# Side-chain choices for a minibinder against a Planctomycetota NUDIX protein

How does a small helical protein cover a surface that mixes oily side chains with charged groups and exposed backbone? Burying hydrocarbon is generally favorable, but any polar group covered along with it loses water and needs a new partner. This site on a NUDIX domain-containing protein from Planctomycetota poses that problem, with strands rich in aliphatic and aromatic residues bordered by loops that carry both kinds of charge.

Target sequence: MSPPRLPYKLATLCDLRDKNGRMLLLHRLKEPNKGLYSPIGGKLEMEVGESPAQCAQREIREEAGLEIPVSRLHLMGMISEQAFQGTTHWLLFYYRVLGPVWVEPHDMDEGRLDWHDPAELEHLAVPDSDRKIIWPLVRRHEPAEPDGRPGFFAVHVDCRDGNMKWKVEEQFNPPAQPRDDLTSLS

Starting sequence of the 70-residue binder: SVKDMSESEKFFLAIYELIKSQVENNPSFTRKHAEVILNKATAKNRERILSPDDDELIAEWRRRALALFD

Predicted complex (target, then binder):
């Protein structure tokens, strides 16, 4: 018997950090995921051929009020979620914004946007896939130097029948190379 | 023109532009990274986005993306 057809959607997750390494998260006041914290981002506008990088730029401008050039958008991960909540297949593009940014904490229609210390993340209500799969992979691919580039991971998450089985399909460690615009600083 | 593109063509343009942005802005981005991204974007378990008639289209857009390294 063929598995039932479900819609397949594309979205970005945008990981913004301040100069102290805090992560920008939205505490959602609306469905989906009401009451949970998540990075900013959103669905690609597929009907106009929007690329993941363009989507990340648009979502960051709309939700954080920042104009981030494509040169600062590092694709850190691709996450496929099969039959998420039994309703939808997702392909997520996880972007890290290179270098620190700042946004004043504020309320918006979707919820409250604020900075969170890494230690605080252990206590926040977040989606299970973020807690158990995505954020551990993000941590595993952090650069050794604050100004370095992260690595890359591709992961598949099987959510059928209430499961959350996952497999890393490919990954690349953070590069050891110097920054692209400077000689090594010491 | 963009208005004449099918949904599949728009999807592949989006993936091509993703790869192009990485090639242009990430000195550590390799042909292997691009191959992984392309393989994941076109995997059979994502057939619900793509039609069965897309094989030639997939091959052409894959060629264009990988040619960015030439």
């Amino acid at each position: 018997m063929s598995p039932p057809r479900l819609p397949y959607k594309l979205a970005t997750l945008c990981d913004l950090r301040d100069k102290n390494g805090r992560m920008l998260l939205l505490h959602r006041l609306k469905e989906p995921n009401k009451g949970l914290y998540s990075p900013i981002g959103g669905k690609l506008e597929m009907e106009v051929g929007e690329s993941p990088a363009q989507c990340a730029q648009r979502e960051i401008r709309e939700e954080a009020g920042l104009e981030i050039p494509v040169s600062r958008l590092h694709l850190m991960g691709m996450i496929s979620e099969q039959a998420f909540q039994g309703t939808t297949h997702w392909l997520l593009f996880y972007y890290r914004v290179l270098g620190p940014v700042w946004v004043e904490p504020h309320d918006m229609d979707e919820g409250r946007l604020d900075w969170h210390d890494p230690a605080e993340l252990e206590h926040l209500a977040v989606p299970d896939s973020d807690r158990k799969i995505i954020w551990p992979l993000v941590r595993r691919h952090e650069p050794a130097e604050p100004d370095g580039r992260p690595g890359f991971f591709a992961v598949h998450v099987d959510c059928r029948d209430g499961n959350m089985k996952w497999k890393v399909e490919e990954q690349f460690n953070p590069p050891a190379q110097p920054r692209d615009d400077l000689t090594s600083l010491s | 023109s963009v208005k004449d593109m099918s949904e599949s063509e728009k999807f592949f343009l989006a993936i091509y532009e993703l790869i192009k942005s990485q090639v242009e802005n990430n000195p550590s981005f390799t042909r292997k990274h691009a191959e992984v991204i392309l393989n994941k974007a076109t995997a059979k378990n994502r057939e619900r986005i793509l039609s069965p008639d897309d094989d030639e289209l997939i091959a052409e857009w894959r060629r264009r993306a990988l040619a960015l390294f030439d």

All structures and binding outcomes here are computational predictions, and none has been measured. Every change is in the binder. Each variant is compared with the template, the best design up to that point, beginning with the starting sequence.

## V36K and R48L

What happens when V36K and R48L move a positive charge along the binder's second helix?

Predicted binding is far weaker, and the template stays. Binder V36 rests against target E170 and F172, while binder R48 lies near the like charge of target R5. The variant has no reliable modelled position. Lysine may suit the valine's space poorly, outweighing any relief from charge repulsion, but the two changes cannot be separated.

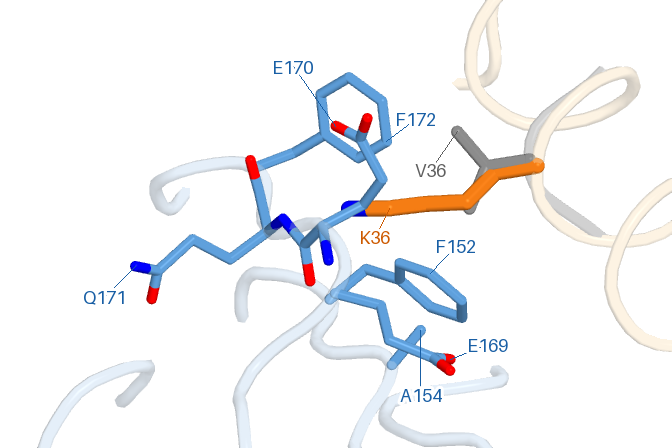
V36K is overlaid on the template's pose near target E170 and F172, with the old side chain gray, the new one orange and target residues blue. Here and below, any dashes link polar atoms that lie close in one sampled model; the text goes by what most predictions agree on, which may be fewer bonds.

## A14D and S21I

How does the first helix respond to A14D with S21I?

Predicted affinity falls sharply, so neither change is kept. Both original side chains are small: binder A14 grazes target E50, S51 and P52, and binder S21 skims target A53 and V70. The variant cannot be placed with confidence. Aspartate beside an acidic loop could cause repulsion, and isoleucine could add crowding.

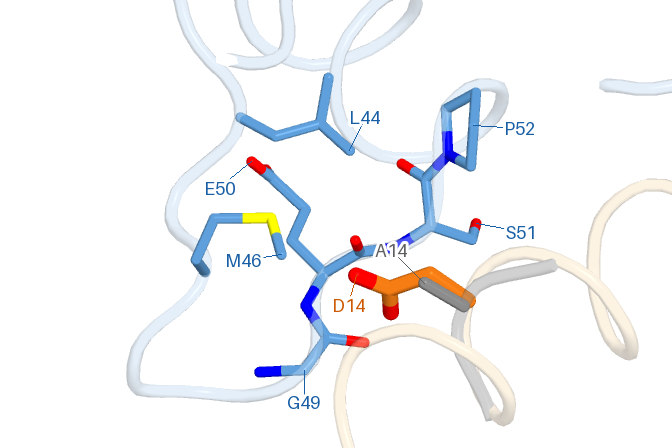
A14D is laid onto the template's pose beside target E50, S51 and P52.

## L18M and K32N

What is the effect of pairing L18M with K32N?

The pair is predicted to destabilize the complex greatly and is dropped. Binder L18, in the first helix, nestles among target P52, L75 and F93, while binder K32, in the second, lies against target F172. No dependable arrangement emerges for the variant. Flexible methionine may fit less well than branched leucine, and asparagine may be too short to cover the ring.

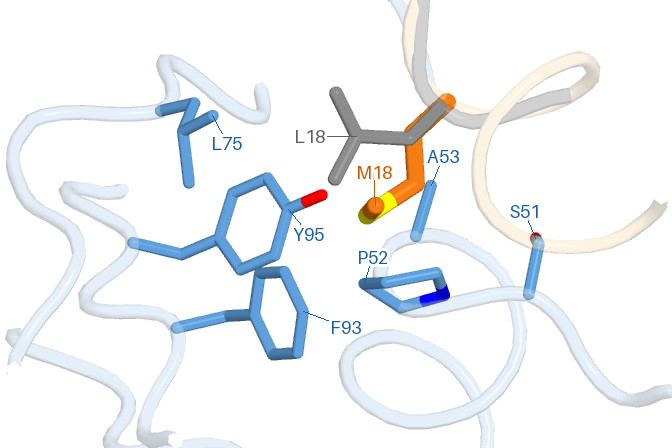
L18M is superimposed on the template's pose among target P52, L75 and F93.

## K10Y, N45L and R48P

Where do K10Y, N45L and R48P together take the design?

Predicted binding is stronger, and this variant becomes the template. In the first helix, Y10 keeps lysine's hydrogen bond to the backbone of target E47 and adds contact with target M46. In the second, L45 settles against target Y8, which asparagine only brushed, and P48 removes a positive charge beside target R5. More nonpolar contact and less repulsion are both plausible reasons, though no single change can take the credit.

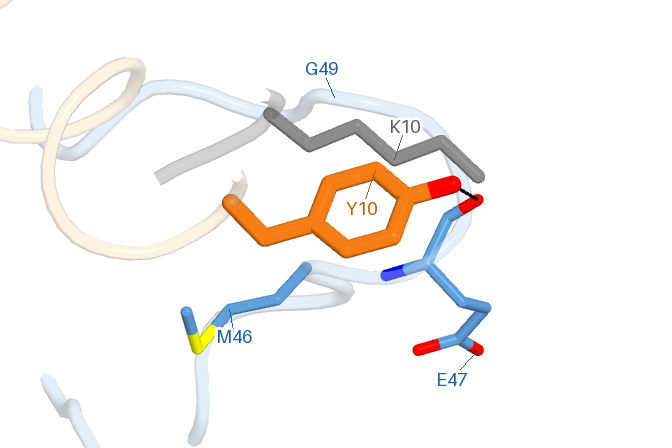
K10Y appears beside target M46, E47 and G49.

## V36L and I37V

What follows when V36L lengthens one side chain and I37V shortens its neighbor?

Predicted affinity falls steeply, leaving the template in place. In the second helix, binder V36 meets target E170 and F172, and binder I37 meets target M78 and F152. The variant's placement is too uncertain to describe. Both replacements remain hydrophobic, which suggests that shape matters at one or both positions.

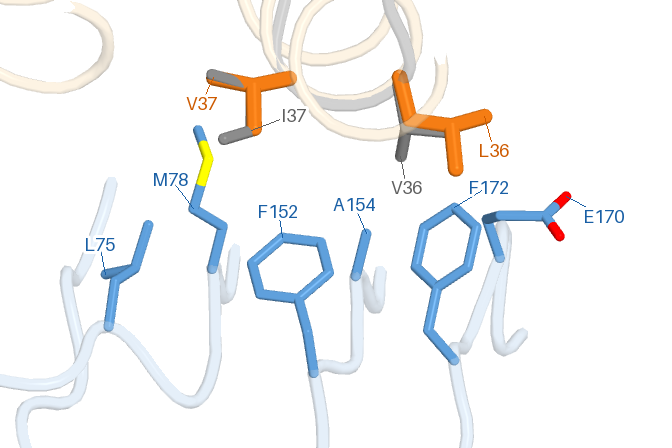
V36L and I37V are overlaid on the template's pose near target M78, F152, E170 and F172.

## K32R and P48F

How does the second helix fare with K32R and P48F?

These changes are predicted to stabilize the complex, and both enter the template. Proline scarcely reached target R5 and H89, whereas F48 contacts target Y8, Q82 and H89 and makes a backbone hydrogen bond with target R5. R32 retains lysine's contact with target F172. Elsewhere, binder Q22 gains a hydrogen bond to the backbone of target L75, while binder K40 loses some contacts. The ring's reach may explain the gain, but arginine could contribute.

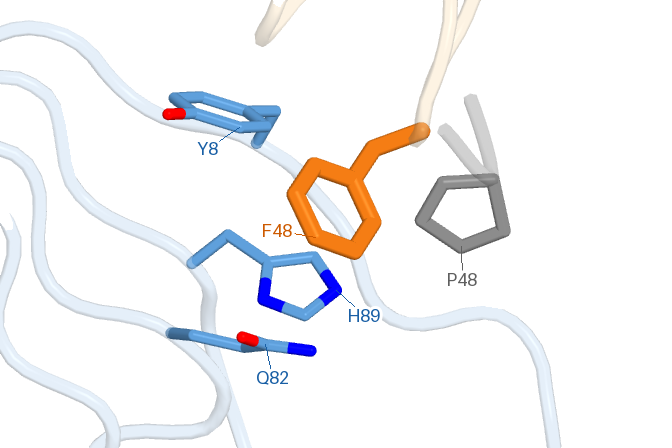
P48F is shown with target Y8, Q82 and H89.

## F11D and E47K

What do F11D and E47K, one in each helix, do to the complex?

They make predicted binding much weaker and are discarded. Binder F11 lies against target L10 and L91, while binder E47 only grazes target Q82. The variant yields no trustworthy bound structure. Putting a carboxylate between leucines seems the likelier cost, although the charge reversal is not tested alone.

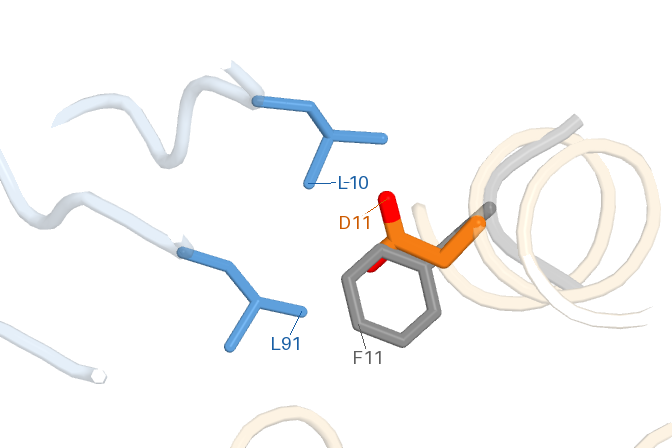
F11D is laid onto the template's pose next to target L10 and L91.

## E17D and I37Y

Which way does the prediction move with E17D and I37Y?

Predicted affinity falls a long way, and the template is unchanged. Binder E17, in the first helix, touches target S51, and binder I37 sits against target M78 and F152. Without a reliable model of the variant, the reasons are tentative: tyrosine may not fit isoleucine's space, and aspartate may fall short of the serine.

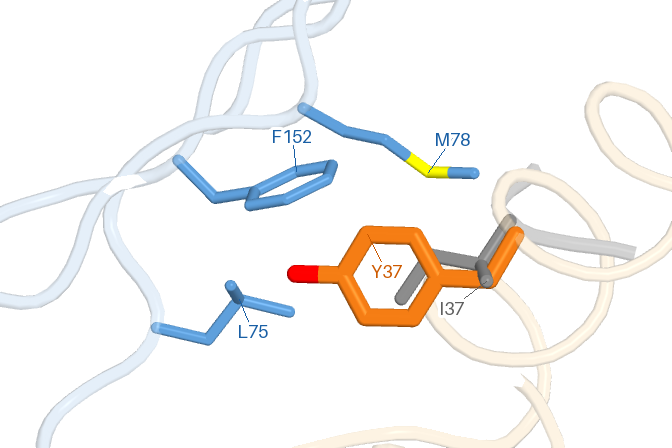
I37Y is superimposed on the template's pose near target L75, M78 and F152.

## V2A and K40F

What comes of combining V2A with K40F?

Predicted binding is about the same, so the template stays. Binder K40, in the second helix, hydrogen-bonds to target S80 and the backbone of target V155, and forms a salt bridge with target E169. F40 gives up those bonds but fits against target M78, A154 and V155, while binder K44 takes over the salt bridge. Near the binder's N-terminus, A2 keeps contact with target V48 and loses target G49. The gains and losses may cancel.

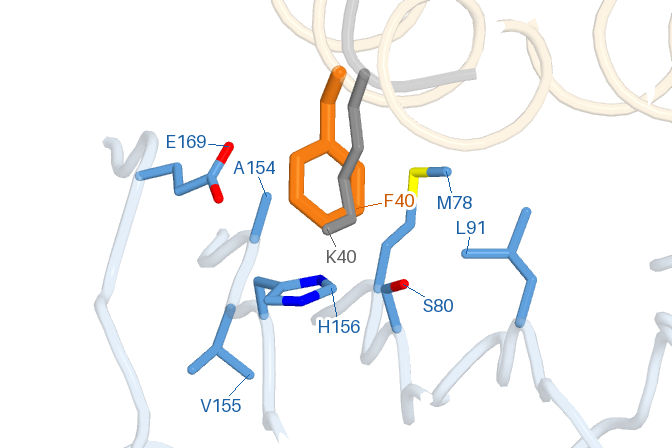
K40F is drawn among target M78, S80, A154, V155 and E169.

## E17R and I37L

How do E17R and I37L compare with the template?

Predicted binding is far weaker, and neither is carried forward. R17 still touches target S51 and adds a hydrogen bond to the backbone of target G49. L37 keeps target M78 and F152 and also reaches target L75. These local contacts do not explain the decline. Elsewhere, binder Q22 loses its bond to the backbone of target L75 and binder A14 leaves target P52, so the helices may be seated less well.

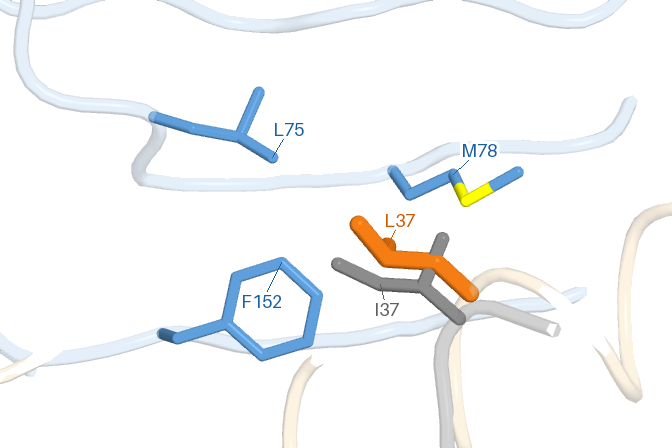
I37L appears with target L75, M78 and F152.

## N26L and S28Y

What happens when N26L and S28Y alter the loop between the first two helices?

The variant is predicted to destabilize the complex severely and is set aside. Binder N26 hydrogen-bonds to target R149, whereas leucine, which has no polar side-chain group, meets target H74 instead. Y28 trades serine's contact with target P175 for target P178, and binder I37 loses target F152. The original loop may therefore help position the neighboring helix.

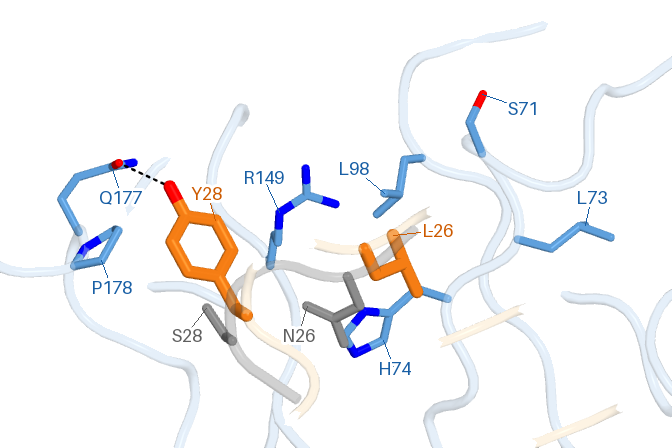
S28Y and N26L are shown near target H74, R149 and P178.

## V2E and Y10R

What results from introducing opposite charges with V2E and Y10R?

Predicted affinity holds roughly level, and the template is retained. R10 exchanges tyrosine's contact with target M46 and G49 for hydrogen bonds to the backbone of target M46 and E47. E2 only skims target V48 and G49, where valine sat closely. The backbone bonds may compensate for the lost packing.

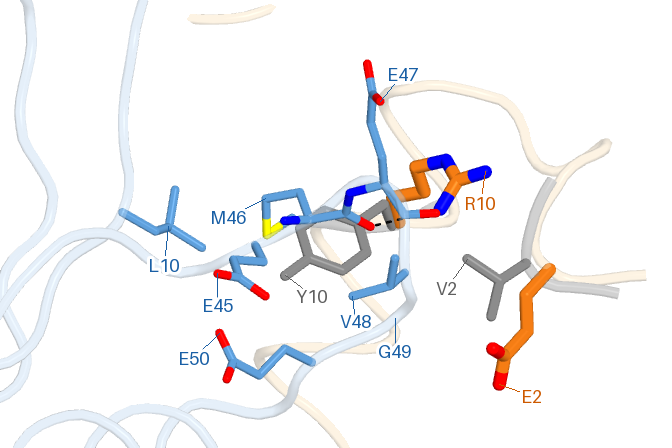
Y10R and V2E are drawn along target M46, E47, V48 and G49.

## K40Y and K44R

How does replacing two second-helix lysines, through K40Y and K44R, play out?

Predicted binding is essentially unchanged, so the template stands. Y40 preserves hydrogen bonding to target S80 and V155 and reaches target L91, but lacks lysine's salt bridge to target E169. R44 supplies that bridge while keeping the hydrogen bond to target H156. The same polar groups remain partnered, which may explain the tie.

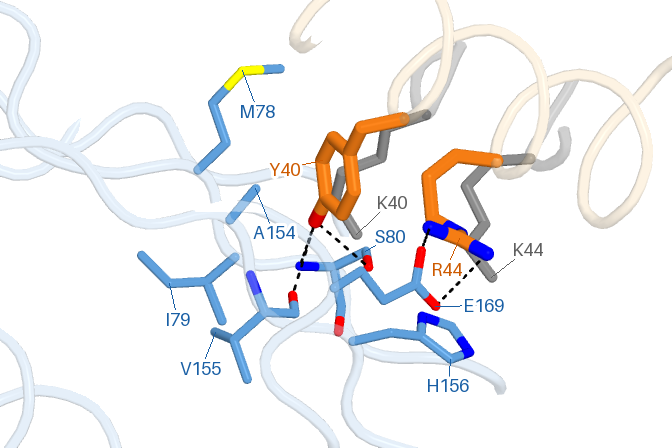
K40Y and K44R appear among target S80, V155, H156 and E169.

## K44F and L50G

What does K44F do in company with L50G?

Predicted affinity rises, and both changes join the template. Binder K44 touched target Y8 and S80 and hydrogen-bonded to target H156. F44 loses that bond but extends its contacts to target H89, W90 and L91, largely aromatic and nonpolar surroundings that plausibly suit a ring. Binder E7 also gains a hydrogen bond to target Y8. In the binder's following loop, L50 had no consistent contact and G50 merely brushes target R5, though glycine's flexibility might help.

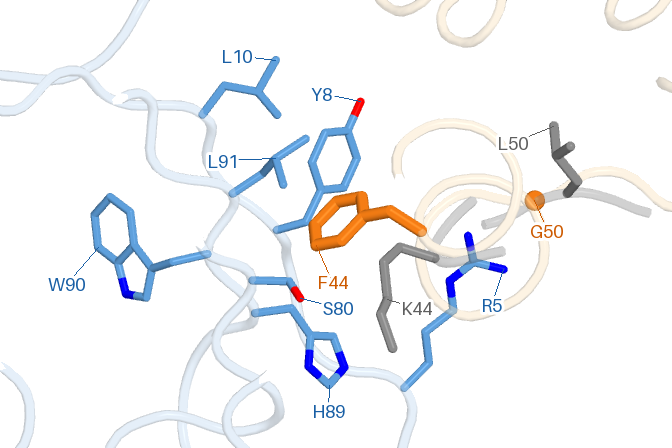
K44F and L50G are shown with target R5, Y8, H89, W90 and L91.

## V36P and F44V

How does the design respond to V36P and F44V?

Predicted binding is weaker, and the template stays. Of the ring's former partners, V44 reaches only target L91. P36 keeps target E170 but swaps target F172 for F152, and binder E7 loses its hydrogen bond to target Y8. A new bond from binder N39 to target E170 apparently does not compensate. Reduced packing, proline's strain on the helix, or both could be responsible.

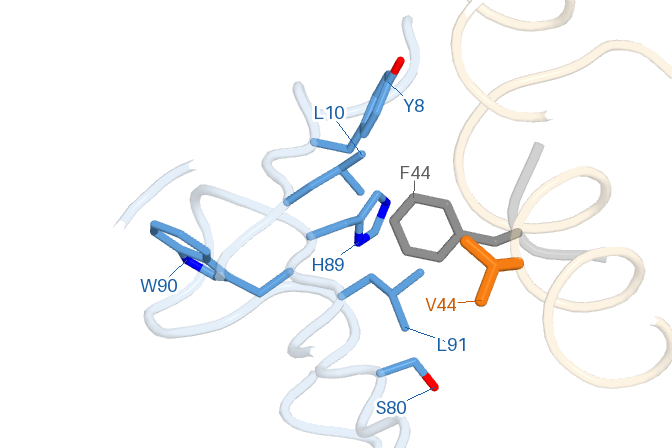
F44V is drawn beside target Y8, H89, W90 and L91.

## The best design

The best design carries K10Y, K32R, K44F, N45L, R48F and L50G relative to the start, and its predicted binding is far stronger.

Final sequence: SVKDMSESEYFFLAIYELIKSQVENNPSFTRRHAEVILNKATAFLREFIGSPDDDELIAEWRRRALALFD

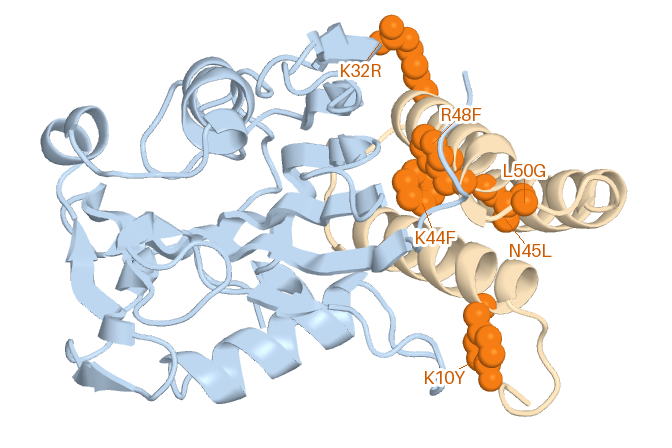
The whole final complex shows the target in pale blue and the binder in pale orange, with side chains that differ from the start as orange spheres.

## What this target wants from a binder

The predictions favor a closely fitted nonpolar center: binder F11 against target L10 and L91, binder I15 and L18 against target F93, binder V36 against target F172, and binder I37 against target M78 and F152. They also favor designs with aromatic rings at binder positions 44 and 48, near target H89. Because changes always come in combination, each individual preference is an inference.

Around that center, the favored designs give polar groups partners. Binder Q22 bonds to the backbone of target L73 and L75, binder N26 lies by target R149, and a positive side chain at binder position 40 or 44 pairs with target E169. Binder position 10 appears to accept tyrosine or arginine, and position 40 lysine or an aromatic ring when position 44 supplies the charge.

The predictions argue against acids at binder positions 11 and 14, bulky replacements at 26 and 28, and assuming that any hydrophobic residue will serve at 18, 36 or 37, where even conservative changes accompany large losses in predicted affinity.